Researcher: The target is a copper chaperone from Streptococcus: MEKTYHIDGLKCQGCADNVTKRFSELKKVNDVKVDLDKKEVRITGNPSKWSLKRALKGTNYELGAEI

The starting antibody Fv, with VH and VL each numbered sequentially, is: VH: QVQLVQSGAEVKKPGSSVKVSCKASGGTTYNLQIHWVRQAPGQGLEWMGGINMHSGYADYNQRFKGRVTITADESTSTAYMELSSLRSEDTAVYYCARYGGTGGTYHALYYWGQGTLVTVSS VL: DIVMTQTPLSLSVTPGQPASISCRSSQSLYDSFLGNVLHWYLQKPGQSPQLLIYFASNRASGVPDRFSGSGSGTDFTLKISRVEAEDVGVYYCMQTLKKPYTFGQGTKLEIK

A model of the two together, with the target as the first chain:
Amino acid sequence: MEKTYHIDGLKCQGCADNVTKRFSELKKVNDVKVDLDKKEVRITGNPSKWSLKRALKGTNYELGAEI
Amino acid sequence: QVQLVQSGAEVKKPGSSVKVSCKASGGTTYNLQIHWVRQAPGQGLEWMGGINMHSGYADYNQRFKGRVTITADESTSTAYMELSSLRSEDTAVYYCARYGGTGGTYHALYYWGQGTLVTVSS
Amino acid sequence: DIVMTQTPLSLSVTPGQPASISCRSSQSLYDSFLGNVLHWYLQKPGQSPQLLIYFASNRASGVPDRFSGSGSGTDFTLKISRVEAEDVGVYYCMQTLKKPYTFGQGTKLEIK
């Protein structure tokens, strides 16, 4: 299963790497791809949106609408 | 200094199985996937499957239909590829490969192991 | 499955002259998120494949600027502006847009 989300707060490659690391720690995430220019993330696997939002807790990044 | 080191060459009889290992070191460990590609003598490259080292989710080229099993041991950063019911046509060099360095935008098979020759003969 | 077709399958080049290799896919390799999901590899004699170009046009680290990639959709080209002796080997294109991932048949480059 593959879903793409808007994600706010991405300003540099370091932000994209942090998001990749945080989402990759979820057992139900099989792949993470970030487009820094479009502020989008593509997730492969079966994570809930709630678990993705929780993985960003404590950051300035905000998971937005599914595209 | 990303490095993928594979187990040594093997000679197998038809009908048996082989298990090749691939140890990854020196790169990022998040979003780490190990993919397997084989090359028969004088032939091109064929993708066999891949695994996410953390989640353990594996995906396969259906042409191998149940004969290939890919597993991972995250604690040793080692992936394994097992091919069963070996035939002479399975004689090939088997490579492991991984995606590149940092960032989610860098998803090409960038680093390759040295290859493992598996010879299937009676 | 996406079929990748390379032309030519064999190429003999005088040192210092240009070379060009075509890769055509049976389906578009364009993804609205990733761009053109097409990569080029060189396999030198007796060695593992090495990445030259990723996502159609980006040179991998350490790859000389005489190598360039171009194209989009279904048509892609690898160019070598001045062939050198160390460029001998077999060149492969690869798509990683859809599983199973597939390679072209390879193009053998030799120095004449």

Modeller: All structures and outcomes here come from comparing computed predictions, and none is measured.

Researcher: Does N to T at VH position 31 leave binding intact?

Modeller: No, it greatly impairs predicted binding. This CDR-H1 asparagine rests against target T20 and hydrogen-bonds to the backbone of target V32. The variant has no reliable pose, but a shorter, branched threonine may be unable to reach that backbone.

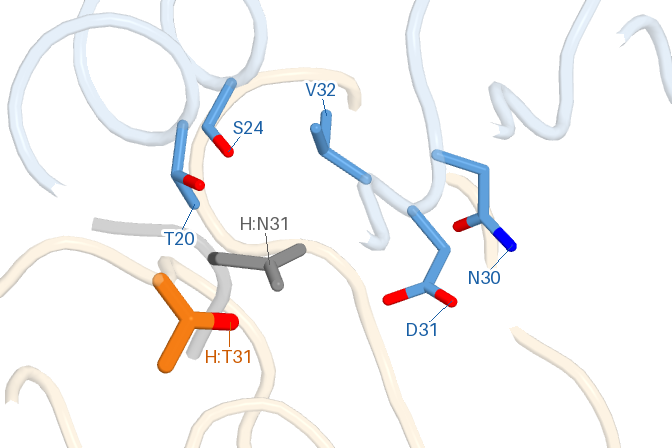
N to T at VH 31 near target T20, S24 and V32, with the old side chain gray, the new one orange and target residues blue. Each close-up shows one of several predicted models, with close polar atoms joined by dashes; the discussion ignores those that don't recur across predictions.

Researcher: Compared with the incumbent, still the starting design, does Y to D at VH position 30 improve binding?

Modeller: No, predicted binding declines sharply. The CDR-H1 tyrosine lies against T20 and K21 on a target helix. Aspartate could in principle pair with that lysine, yet no dependable pose emerges, suggesting that the ring's broad surface matters more.

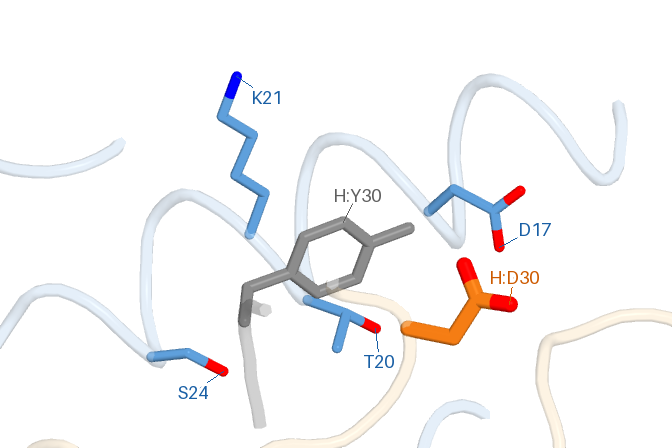
Y to D at VH 30, overlaid on the incumbent's pose beside target T20 and K21.

Researcher: How does L to V at VL position 34 compare with the incumbent in affinity?

Modeller: It is predicted to fall short. The leucine, in CDR-L1, touches target K33. Valine stays hydrophobic but branches nearer the backbone. The variant cannot be placed with confidence, so the contacts leave the cause open.

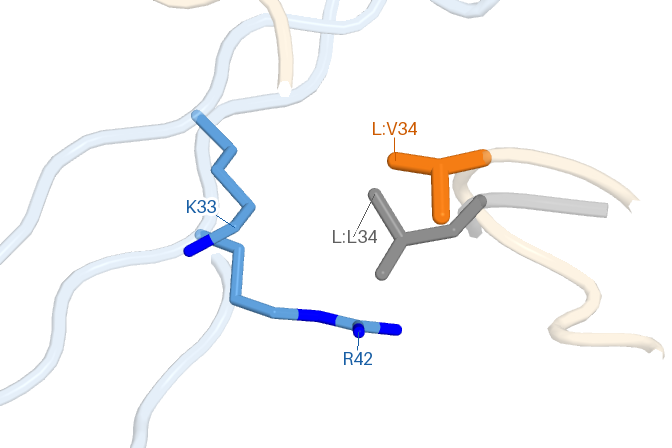
L to V at VL 34, with target K33 and R42.

Researcher: Do Y to E at VH position 30 and T to A at VH position 105 leave binding intact?

Modeller: No, modelled binding suffers badly, and the pose is uncertain. VH T105 in CDR-H3 only grazes target Q13, so losing the ring against target T20 and K21 is the likelier cause, as with aspartate. The alanine's own effect is not isolated.

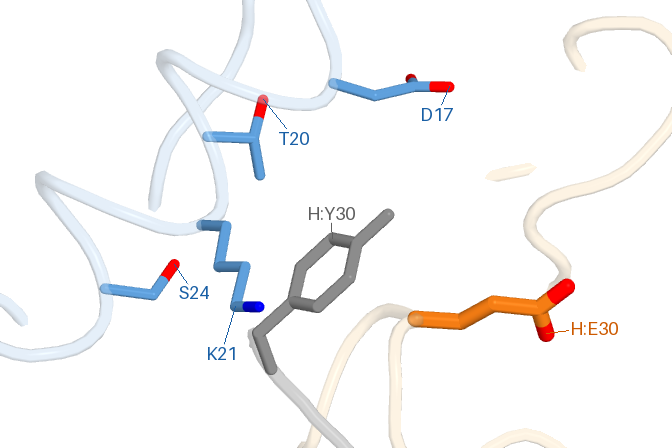
Y to E at VH 30, overlaid on the incumbent's pose beside target T20 and K21.

Researcher: Does L to K at VL position 34 improve on the incumbent?

Modeller: No, expected binding drops steeply, with no trustworthy pose. The replacement puts a positive charge where leucine meets target K33, with target R42 nearby, so repulsion is a plausible reason.

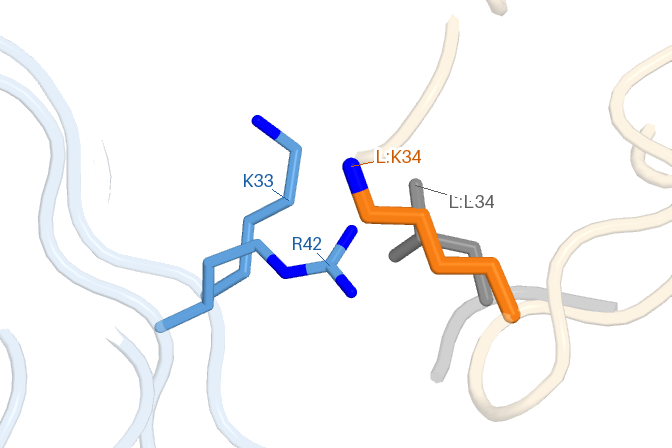
L to K at VL 34, overlaid on the incumbent's pose beside target K33 and R42.

Researcher: How does H to N at VH position 54, with L to T at VL position 34, compare?

Modeller: It outperforms the incumbent in predicted affinity, and both replacements carry forward. In CDR-H2, histidine leans on target E25 and hydrogen-bonds to its backbone, while its own backbone bonds to target K27. Asparagine instead settles against target S24. The VL threonine keeps the contact with target K33.

Nearby, VH N31 and S55 also engage target S24, and VH Y30 reaches target D17. Hydrogen bonds from VH S55 to target N30 and VL S32 to target K38 disappear. A closer fit along the helix may explain the gain, but neither replacement can take sole credit.

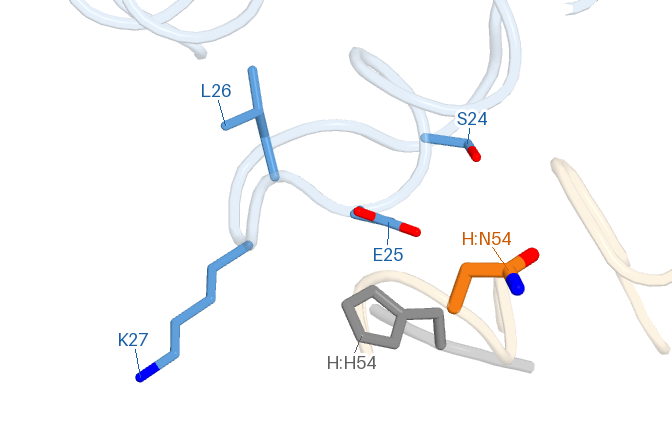
H to N at VH 54, with target S24, E25 and K27.

Researcher: Does T to E at VL position 34 leave binding intact?

Modeller: Yes, and it improves predicted binding, making this variant the incumbent. Glutamate keeps threonine's contact with target K33 and adds a salt bridge to it. Charge pairing would explain both this gain and lysine's poor showing here.

The two hydrogen bonds just lost return, and the VH N54 backbone bonds to target K27, while some of the recent contacts with target D17 and S24 go.

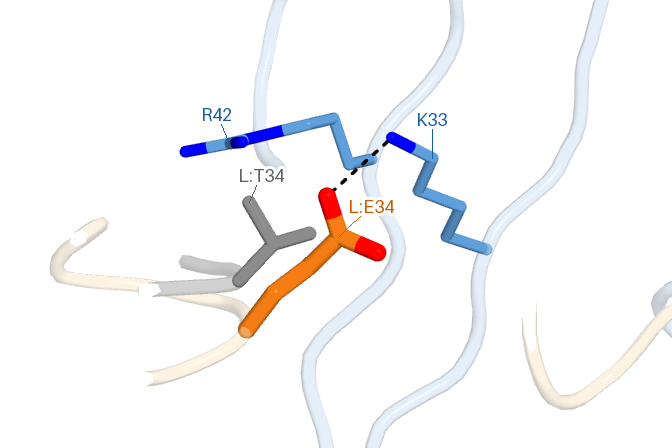
T to E at VL 34, with target K33 and R42.

Researcher: Is binding improved by L to Y at VH position 32 together with Y to R at VH position 106?

Modeller: No, computed binding declines. Neither position holds a steady contact with the target, before or after. VH N31 loses hydrogen bonds to target S24 and D31, and VH Q33 switches from target D31 to N30, so the effect seems indirect, perhaps through the shape of CDR-H1.

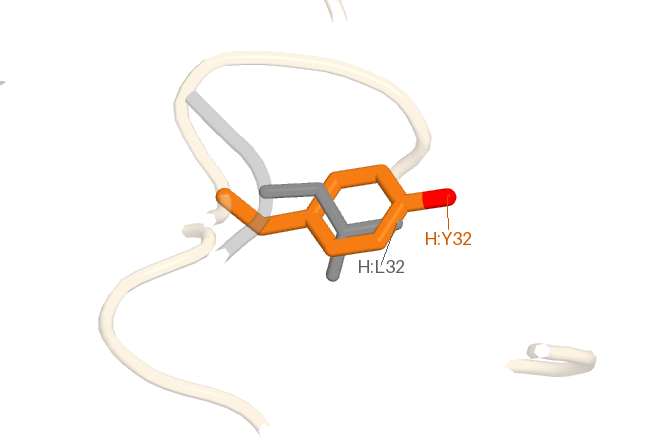
L to Y at VH 32, with no target residue close enough to draw.

Researcher: How does G to Y at VH position 103, with Y to R at VH position 106, compare with the incumbent?

Modeller: It comes out ahead in predicted affinity, and both replacements are kept. The CDR-H3 glycine only brushes target T20. Tyrosine spreads across target Q13, A16, V34 and L36, hydrogen-bonds to the L36 backbone, and uses its own backbone to bond to target D17.

Filling this space between helix and strand plausibly outweighs the lost contacts of VH N31 with target D31 and VH T102 with target D17. VH R106 makes no lasting contact, though its contribution cannot be separated.

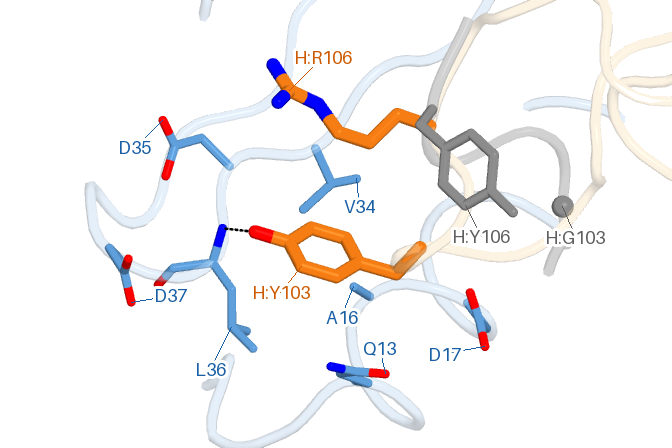
G to Y at VH 103 and Y to R at VH 106, with the old binder overlaid on the new pose and target Q13, A16, D17, V34 and L36.

Researcher: Do N to S at VH position 54 and H to V at VH position 107 leave binding intact?

Modeller: No, they severely impair modelled binding. Serine touches target S24 but lacks asparagine's hydrogen bonds to target S24 and K27. In CDR-H3, valine gives up histidine's hydrogen bond to target D31 and its packing against target D31 and K33. The pose shifts, and VH framework residue E74 loses its salt bridge to target K27. Either shortened side chain could be responsible.

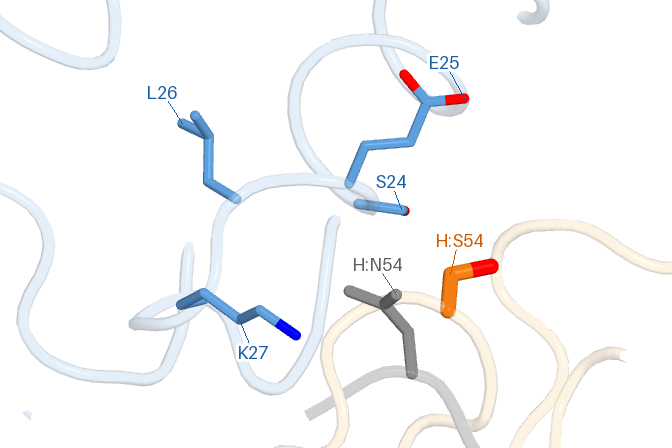
N to S at VH 54, with target S24, E25 and K27.

Researcher: Does L to Y at VH position 32, with N to H at VH position 54, improve on the incumbent?

Modeller: No, predicted binding is much weaker. Histidine regains its contacts with target E25 in place of the bond to the target S24 backbone, while tyrosine makes no steady contact. VH N31, Q33 and S55 lose hydrogen bonds to target S24, D31 and N30, respectively. Either replacement might disturb this network.

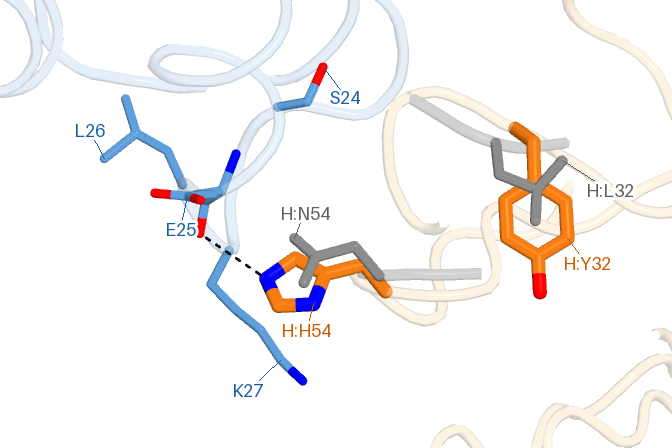
N to H at VH 54 and L to Y at VH 32, with target S24, E25 and K27.

Researcher: How does L to Y at VH position 32 compare on its own?

Modeller: It falls far short of the incumbent in predicted affinity. Neither side chain steadily engages the target, yet VH N31, Q33 and N54 lose hydrogen bonds to target S24, D31 and K27, respectively. New contacts around target V29 and N30 do not appear to compensate. The larger ring probably displaces neighbours that leucine holds in position.

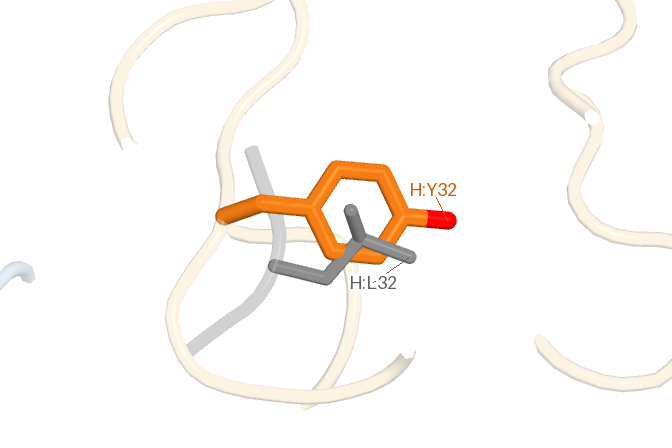
L to Y at VH 32, with no target residue in drawing range.

Researcher: Do Y to R at VH position 57 and H to Y at VH position 107 leave binding intact?

Modeller: No, they impair computed binding. Arginine in CDR-H2 preserves the contact with target N30. The new tyrosine still lies against target K33, but trades histidine's contacts with target D31 for a hydrogen bond to the target V34 backbone. VH Y103 also loses its bond to target D17. Histidine may suit the acidic D31 better, though the replacements are not separated.

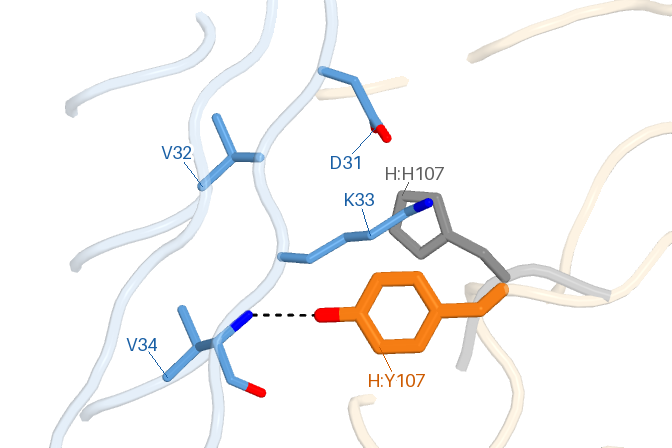
H to Y at VH 107, with target D31, K33 and V34.

Researcher: Is binding improved by N to S at VH position 31 with S to N at VL position 32?

Modeller: No, expected binding declines greatly. In the incumbent, VH N31 nestles against target T20, S24 and V32, hydrogen-bonding to the last two, and serine keeps none of this. The VL replacement exchanges a backbone bond to target K38 for a bond to target R42. Given the earlier threonine result, losing VH N31 is the stronger suspect.

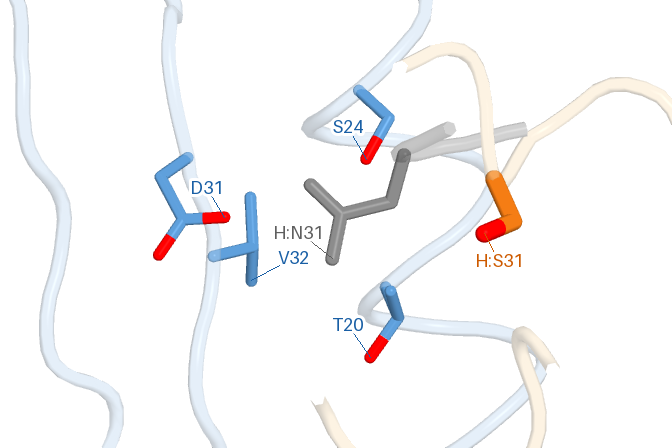
N to S at VH 31, with target T20, S24 and V32.

Researcher: How does Q to Y at VH position 33, with S to Y at VH position 55, compare?

Modeller: Its predicted affinity is far below the incumbent's. Glutamine hydrogen-bonds to target D31, and serine to target N30. Two bulky rings may crowd this polar patch, but without a credible pose that remains a guess.

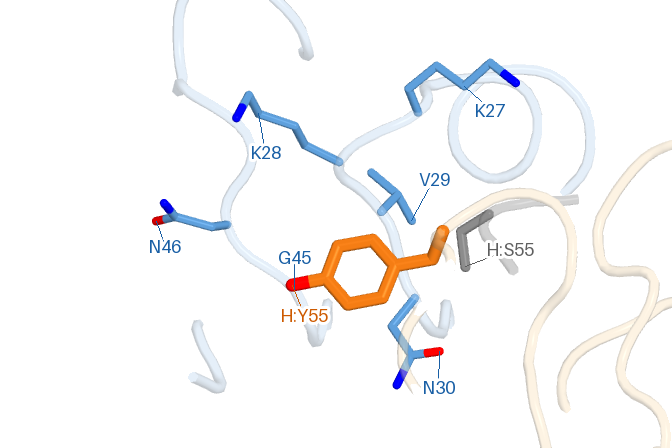
S to Y at VH 55, with target K27, V29 and N30.

Researcher: Does T to S at VH position 29 leave binding intact?

Modeller: No, it weakens modelled binding. The replacement removes just a methyl group from CDR-H1, and neither residue has a stable target contact, so the contacts do not explain the loss.

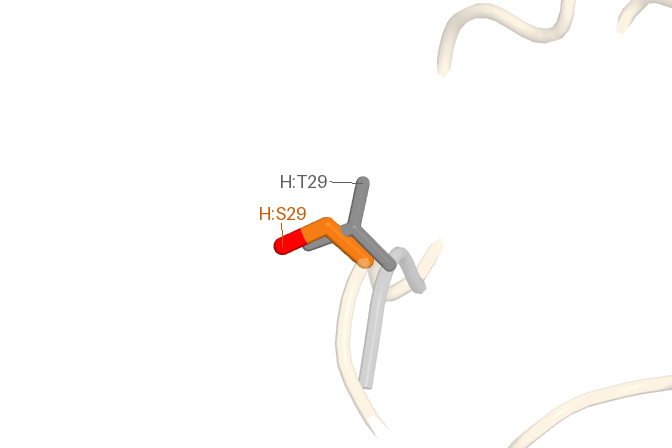
T to S at VH 29, with no target residue near enough to show.

Researcher: Do Y to L at VH position 103 and H to M at VH position 107 improve on the incumbent?

Modeller: No, predicted binding falls sharply, and the pose is unresolved. Both new side chains are hydrophobic, but neither offers a flat ring or can reproduce the hydrogen bonds to the target's L36 backbone and D31. Either loss may matter.

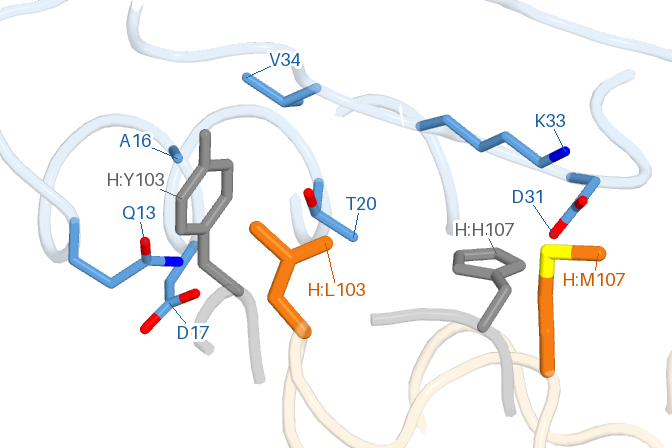
Y to L at VH 103 and H to M at VH 107, with target Q13, A16, D31, K33 and V34.

Researcher: How does Y to D at VH position 30, with Y to F at VH position 103, compare?

Modeller: It trails far behind in computed affinity and has no reliable pose. Aspartate again removes the ring against target T20 and K21, which could suffice to explain the drop. Phenylalanine lacks a hydroxyl to bond to the target L36 backbone, but the cost of that is unknown.

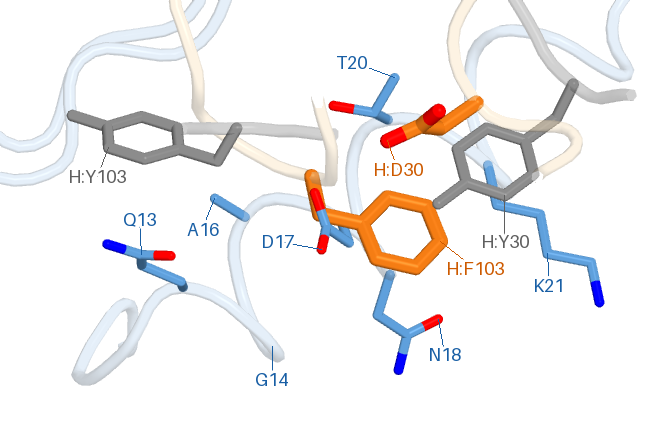
Y to F at VH 103 and Y to D at VH 30, overlaid on the incumbent's pose beside target Q13, A16, T20 and K21.

Researcher: Which design is best overall?

Modeller: The incumbent, carrying H to N at VH 54, G to Y at VH 103, Y to R at VH 106 and L to E at VL 34. Its predicted binding is far better than the starting design's, with moderate confidence in the interface.

Its sequence is: VH: QVQLVQSGAEVKKPGSSVKVSCKASGGTTYNLQIHWVRQAPGQGLEWMGGINMNSGYADYNQRFKGRVTITADESTSTAYMELSSLRSEDTAVYYCARYGGTYGTRHALYYWGQGTLVTVSS VL: DIVMTQTPLSLSVTPGQPASISCRSSQSLYDSFEGNVLHWYLQKPGQSPQLLIYFASNRASGVPDRFSGSGSGTDFTLKISRVEAEDVGVYYCMQTLKKPYTFGQGTKLEIK

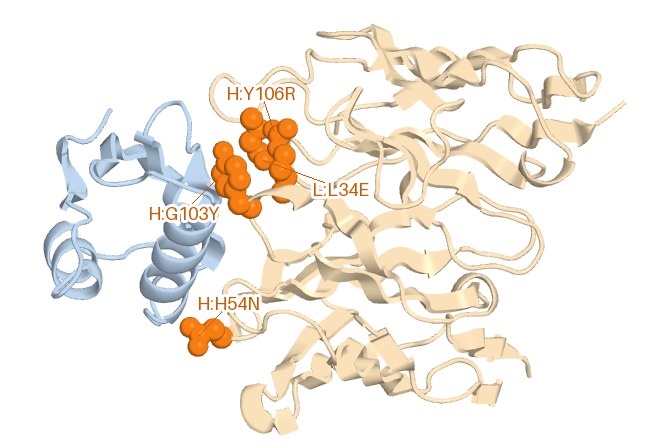
The final complex, with the target pale blue, the binder pale orange and side chains that differ from the start as orange spheres.

Researcher: What does this target want from a binder?

Modeller: The predictions favor tyrosine at VH 30 against target T20 and K21, asparagine at VH 31 reaching the target V32 backbone, and glutamate at VL 34 pairing with target K33. Paired replacements also support tyrosine at VH 103 between helix and strand, asparagine at VH 54 beside target S24, and histidine at VH 107 against target D31. VL F33 covers the target's strands and VL D31 pairs with target R42, though neither is varied.

The predictions argue against acids at VH 30, shorter side chains at VH 31, positive charge at VL 34, and tyrosines together at VH 33 and 55, where slimmer polar residues meet target D31 and N30. They also favor keeping VH T29 and L32, even though neither steadily touches the target.